A histidine sat on a loop between a strand and an acidic helix of the target, archease from Candidatus Altarchaeota, offering a nanobody both a ring to lean against and hydrogen-bonding groups.

Target sequence: MAYEFLDHTADLKFRASGKDFEEALAEAARALTEAIAGDSKIEAKILKEFTVTIHKPEILVHDFLQELVYMFSADHLLFADFDLELKESMGYRLTAKVKGEKYDPKRHKLKAEVKAVTYHELKAEESNDVFLIEVICDT

Starting nanobody: QVQLQESGGGLVQPGGSLRLSCAASGSLFNVRNVGWYRQAPGKQREPVAISDFLGDTIYAEPVKGRFTISRDNAQNKVYLQMNSLKPEDTAVYYCWLFRLGPGGESWGQGTQVTVSS

Co-folded model of the target and the binder:
Amino acid sequence: MAYEFLDHTADLKFRASGKDFEEALAEAARALTEAIAGDSKIEAKILKEFTVTIHKPEILVHDFLQELVYMFSADHLLFADFDLELKESMGYRLTAKVKGEKYDPKRHKLKAEVKAVTYHELKAEESNDVFLIEVICDT
Amino acid sequence: QVQLQESGGGLVQPGGSLRLSCAASGSLFNVRNVGWYRQAPGKQREPVAISDFLGDTIYAEPVKGRFTISRDNAQNKVYLQMNSLKPEDTAVYYCWLFRLGPGGESWGQGTQVTVSS
């Protein structure tokens, strides 16, 4: 007679790339948005501005995307426009200006609930002049 | 919003030491980064020392081996031990933190450090 607890997760994995880190981050944000809202049209009406100051590139990716997850969960905002500026000094300072709108169930069809951006297999690297980001989210 | 207050600045001779302290009005438990920046007269504010949530530290090249950042999460304090001070270290020193979510970055009001013979 036995029992065991099983892990059960719905994972989402995506890969994004760009010619520089800002472009790869923007593509990762677009992938996250598509995972949440599919091909729903999102109007760039509301501007949110925030900064992420992190010295490790993987943690920068995590924290940037997690802020988007947070604003959807807390403020019901979906974004369509990502204007990113990255400054390198002693680490990274990202200034993000993102534009979107409040979630509207009449216009936006949600595909998945993203609960968290994980650190699992998180990748942020450059190879052959391409920046690559790989992310796993809990759904 | 976390409020930050620095103390421990002052006038010190070259080769001397100072310990800066920063008191936070809230818990440091979930803060992503804490650190110290400085601004010399006519210069831009620059990072000096950062401690992240994983316990890793990074230092600006001019201060490596002379400055040590530490944090006391039980007392919500951040410290900067500054040894072997040089006239080039003269600046206003600012406590800084970063956390995810509302509030983001927080800055202290600054404390003056003057290294002069």

Residues were numbered sequentially along each chain, without an antibody scheme. All structures and binding outcomes were computed, and none was checked by experiment.

The starting nanobody became the first working design. Its CDR2 met the target's loop at H55 and K56, while CDR1 and CDR3 reached the strand around T53 and the helix carrying D63, E67 and Y70.

For the candidate carrying R32→G in CDR1, predicted association was disfavored relative to the working design. The arginine had rested against target I54 and D63, forming a salt bridge with D63 and a hydrogen bond with Y119. Glycine could supply neither reach nor charge, which probably explained why no reliable pose emerged.

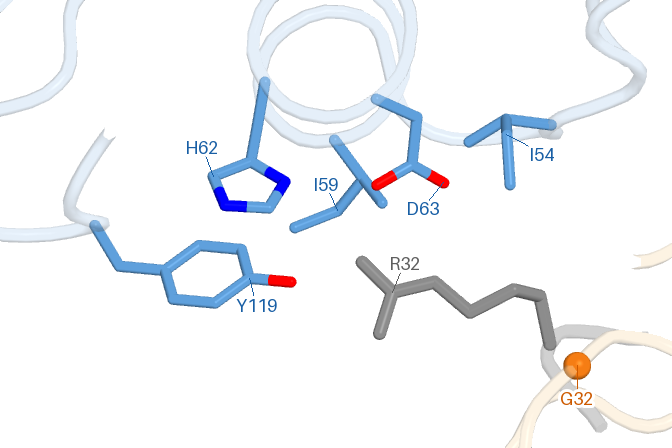
R32→G overlaid on the earlier pose near target I54, D63 and Y119, with the old side chain gray, the new residue orange and target residues blue. The close-ups each come from a single predicted structure, whose polar contacts are dashed; the text goes by what most predictions agree on, which may be fewer bonds.

In the next candidate, L54→F in CDR2 reduced predicted binding. The leucine had only grazed target K56, and the phenylalanine variant could not be placed with confidence. So slight a contact did not explain the loss.

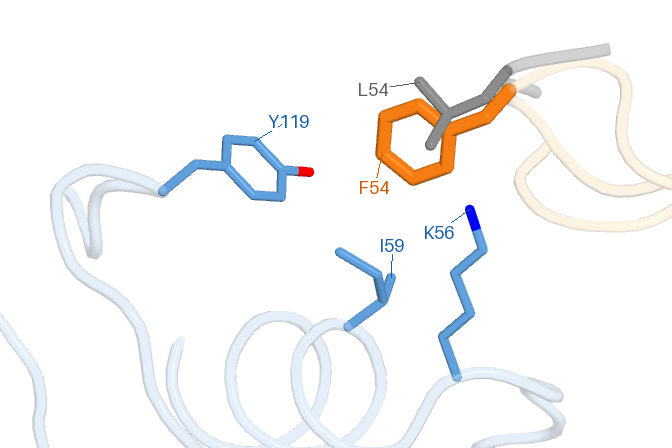
L54→F with target K56, I59 and Y119.

Relative to the working design, Y59→M in CDR2 was predicted to disfavor complex formation. The tyrosine had barely reached target M90, yet methionine left the pose uncertain. The ring may have supported the nanobody's own structure, though the contacts could not show this.

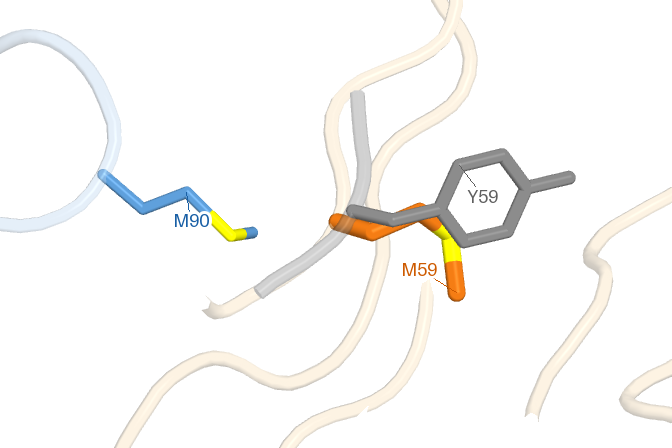
Y59→M beside target M90.

With R32→Y + L100→F in CDR1 and CDR3, the candidate was predicted to underperform the working design. Both original side chains had touched target D63, and no dependable pose remained with aromatic rings in their place. Losing the arginine's charge could have been enough, so the effect of F100 stayed unknown.

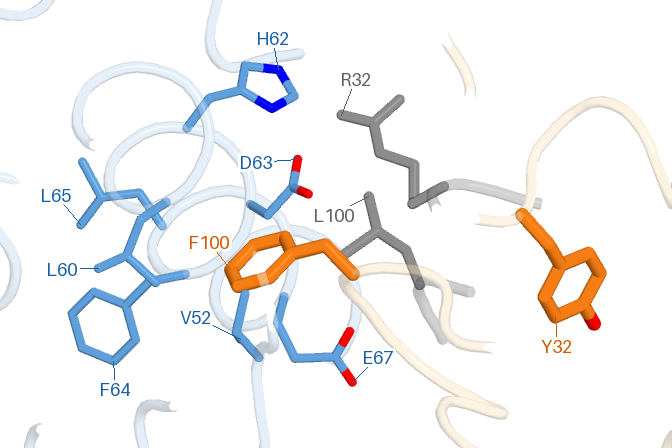
R32→Y + L100→F overlaid on the earlier pose near target H62, D63 and E67.

For F98→N in CDR3, the computed binding verdict was neutral. Phenylalanine had lain against target V52 and I54, whereas asparagine hydrogen-bonded to the backbone of T53. Binder D52 lost its salt bridge to target K56, and binder E105 its hydrogen bond to T53. The new bond may have offset these losses, but the substitution was not kept.

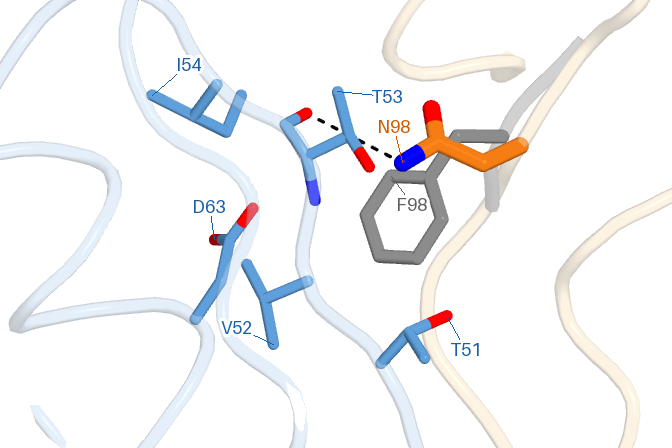
F98→N beside target V52, T53 and I54.

Bearing L100→G in CDR3, the candidate was expected to bind with about unchanged strength. Leucine's contact with target D63 disappeared, as did that of neighboring binder P102 with target Y70. Neither seemed to contribute much, plausibly in the first case because a hydrocarbon is a poor partner for a carboxylate. The working design retained leucine.

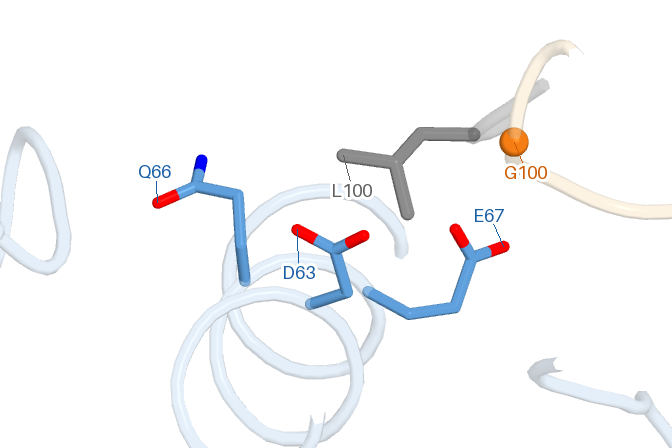
L100→G near target D63, Q66 and E67.

For the candidate carrying I50→S in CDR2, predicted association was strongly favored over the working design. Isoleucine had leaned on target M90, while serine touched and hydrogen-bonded to target H55. Binder D56 replaced binder D52 as another hydrogen-bond partner of H55, and both aspartates lost their salt bridges to target K56. A smaller, polar side chain may have let CDR2 settle better around the histidine. This candidate became the working design.

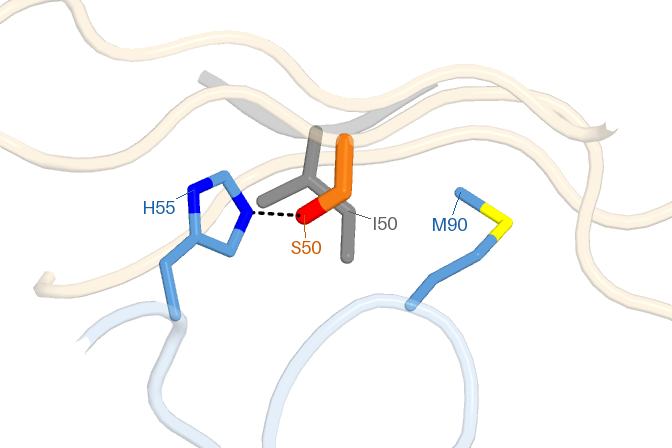
I50→S with target H55 and M90.

In the next candidate, N33→E + G101→K in CDR1 and CDR3 boosted predicted binding. Asparagine had hydrogen-bonded to the backbone of target T53. The longer glutamate lay against I54 and H55, bonding to both the backbone and the side chain of H55. Lysine gave up glycine's backbone hydrogen bond to target E67 and rested on Y70, bringing positive charge near the acidic helix.

Elsewhere, binder F53 gained contact with target Y119 and binder E105 hydrogen-bonded to T53, while binder R32 left I54 and binder S50 left H55. Serine's lasting value therefore may have been its small size. Neither new substitution could be credited alone, and both were carried forward.

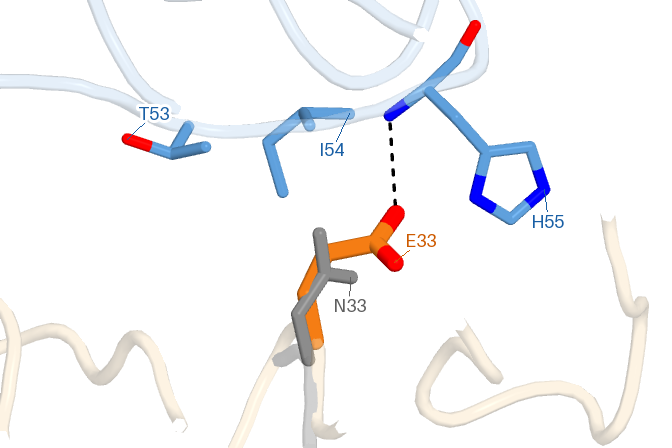
N33→E beside target T53, I54 and H55.

Relative to the working design, F53→P + D56→N in CDR2 was predicted to disfavor complex formation severely. Phenylalanine had covered target I59 and Y119. Aspartate had hydrogen-bonded to H55 and, in this design, again formed a salt bridge with K56. No trustworthy pose survived. The missing ring, the missing charge or proline's constraint on the loop could each have contributed.

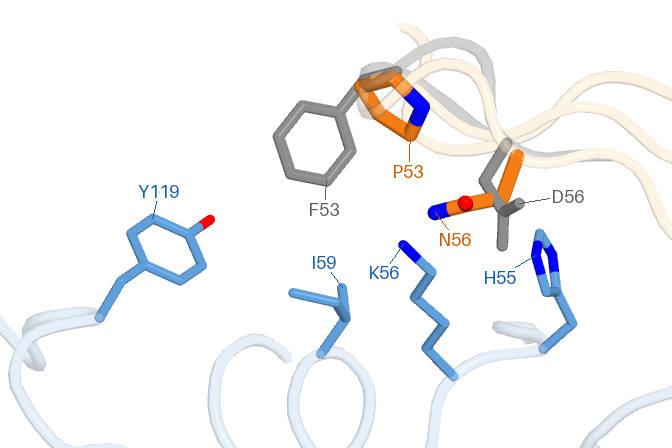
F53→P + D56→N overlaid on the earlier pose near target H55, K56, I59 and Y119.

With I58→L in CDR2, the candidate was predicted to fall far short of the working design. Leucine touched target H55 and M90 just as isoleucine had, but the hydrogen bonding to H55 shifted from binder D56 to binder S50 and D52. The contacts hardly explained so large a drop. The shape of the side chain, beyond its hydrophobicity, may have mattered here.

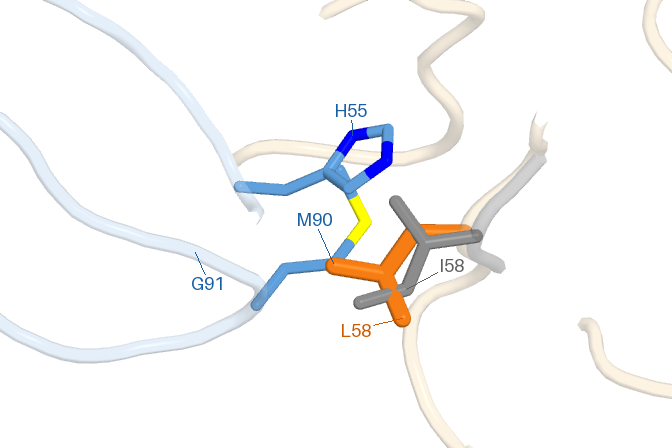
I58→L with target H55, M90 and G91.

For E33→S + F98→R in CDR1 and CDR3, the computed verdict was strongly unfavorable. Serine surrendered glutamate's hold on target I54 and H55 and bonded to the T53 backbone. Phenylalanine had spanned target T51 through I54. Arginine touched a shorter stretch, V52 and T53, while bonding to the T53 backbone and forming a salt bridge with D63.

Binder S50 regained its bond to H55, and binder E105 switched from target T53 to T51. These new polar contacts apparently could not replace the original fit, although the blame could not be divided between the substitutions.

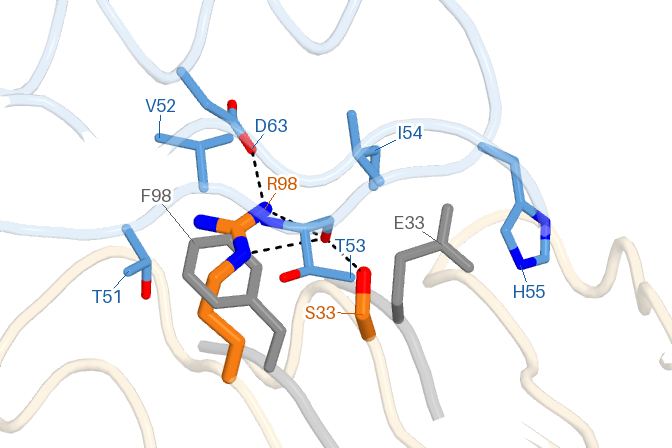
E33→S + F98→R along target T51 to H55, with D63 also drawn.

Bearing G103→N in CDR3, the candidate was expected to bind much more strongly. Glycine had made no persistent contact. Asparagine rested against target F50 and hydrogen-bonded to both the backbone and the side chain of T51. Its amide, able to donate and accept hydrogen bonds, seemed well suited to the exposed strand, and it extended the interface with no reported loss elsewhere. This became the working design.

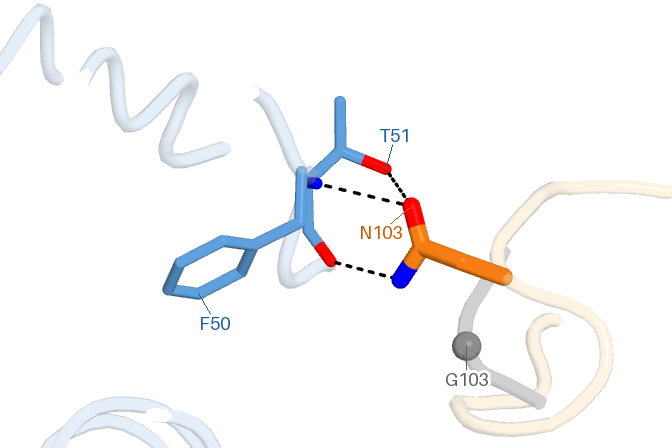
G103→N beside target F50 and T51.

For the candidate carrying F98→N + K101→G in CDR3, predicted association was heavily disfavored relative to the working design. Asparagine touched target T53 and bonded to its backbone, but lacked phenylalanine's coverage of T51 and V52. Lysine had by now formed a salt bridge with target E67 besides resting on Y70, and glycine offered only a backbone bond to E67. Binder D56 also lost its bond to H55, L100 its contact with E67, and N103 its contact with F50.

Because F98→N had been neutral earlier, suspicion fell on the loss of lysine. However, the surroundings had changed, and the phenylalanine might have come to matter more.

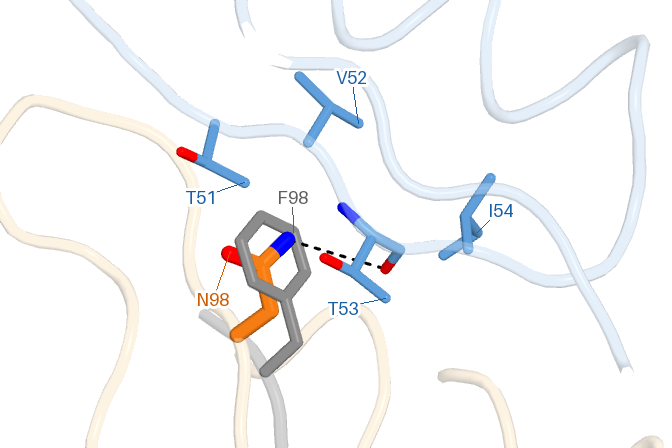
F98→N along target T51, V52, T53 and I54.

In the next candidate, D52→E + I58→S in CDR2 reduced predicted binding. Glutamate kept aspartate's contact with target H55 and also reached K56. Serine still touched H55, but exchanged isoleucine's nonpolar contact with target M90 for a hydrogen bond to its backbone. Binder S50 bonded to H55, and binder L100 left E67. A poorer fit at binder position 58 would agree with the leucine result, though it was not isolated here.

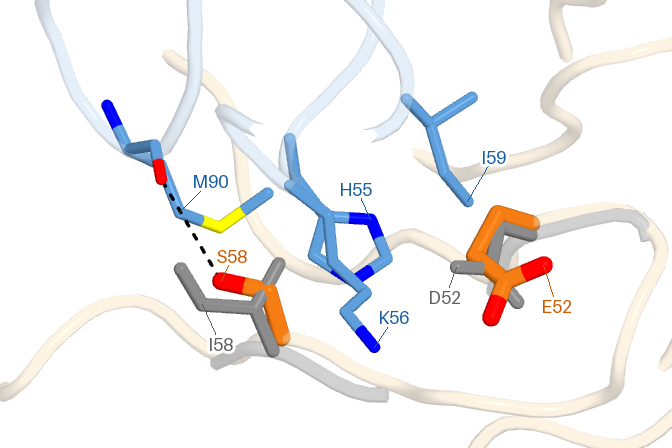
D52→E + I58→S with target H55, K56 and M90.

Relative to the working design, F98→L + N103→T in CDR3 was predicted to disfavor complex formation sharply. The original pair had covered the target strand from F50 to T53, and the variant had no convincing pose. Leucine lacked the flat ring, and threonine may have been too short to reproduce the amide's bonds to T51. Their separate effects were unresolved.

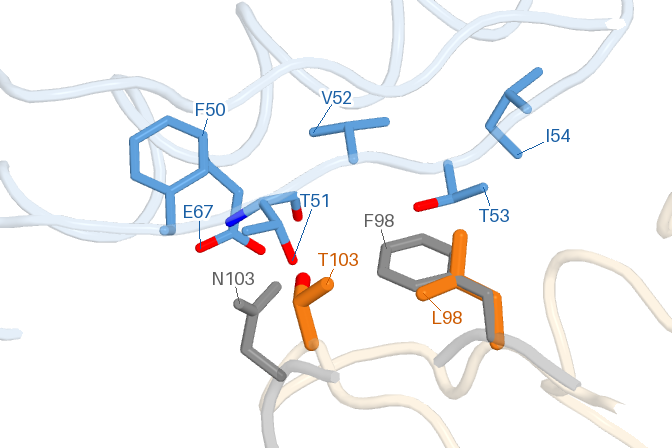
F98→L + N103→T overlaid on the earlier pose along target F50 to I54.

With R32→I + W96→H in CDR1 and CDR3, the candidate was predicted to underperform the working design by a wide margin. Isoleucine could not form arginine's polar links to target D63 and Y119, and histidine offered less surface than the tryptophan that had lain on T53. The pose became uncertain, as it had whenever R32 was replaced, so the histidine's share of the loss could not be judged.

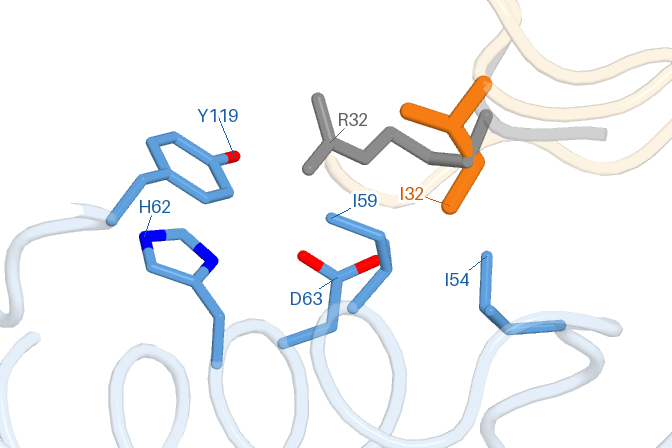
R32→I overlaid on the earlier pose near target I54, D63 and Y119.

The best design overall carried N33→E + I50→S + G101→K + G103→N. It had a confidently modelled interface and was predicted to bind far better than the starting nanobody.

Final nanobody: QVQLQESGGGLVQPGGSLRLSCAASGSLFNVREVGWYRQAPGKQREPVASSDFLGDTIYAEPVKGRFTISRDNAQNKVYLQMNSLKPEDTAVYYCWLFRLKPNGESWGQGTQVTVSS

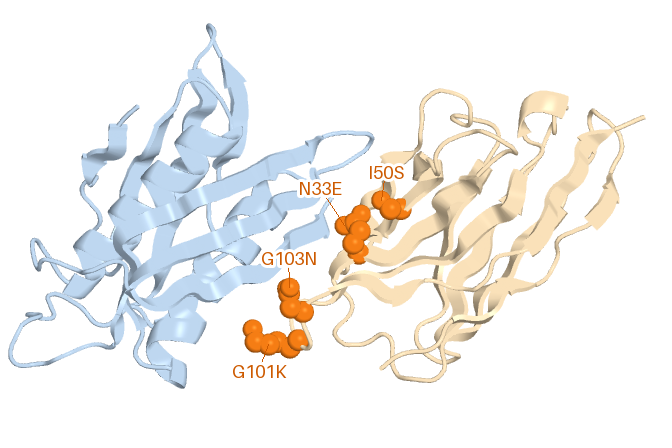
The final complex, with the target pale blue, the nanobody pale orange and the side chains that differ from the start shown as orange spheres.

The predictions favored a binder that met the target's acidic helix with positive charge, through R32 at D63 and probably K101 at E67. Around target H55, they favored a small serine at binder position 50 and isoleucine at 58, which also reached M90. The acidic binder residues E33 and D56 hydrogen-bonded to the histidine, and binder F53 covered target I59 and Y119, though these were only tested in pairs. Along the target strand, the clearest preference was for an amide at binder position 103 facing T51, accompanied by the rings of W96 and F98.

The predictions argued against removing R32, reshaping I58 even conservatively, or assuming that the lightly contacting binder residues L54 and Y59 were free to change. Binder positions 98 and 100 tolerated smaller residues in the starting design, but every later candidate lacking F98 also carried a second substitution and was predicted to bind far worse. Added polar contacts were no guarantee of better predicted binding when they came at the expense of an existing close fit.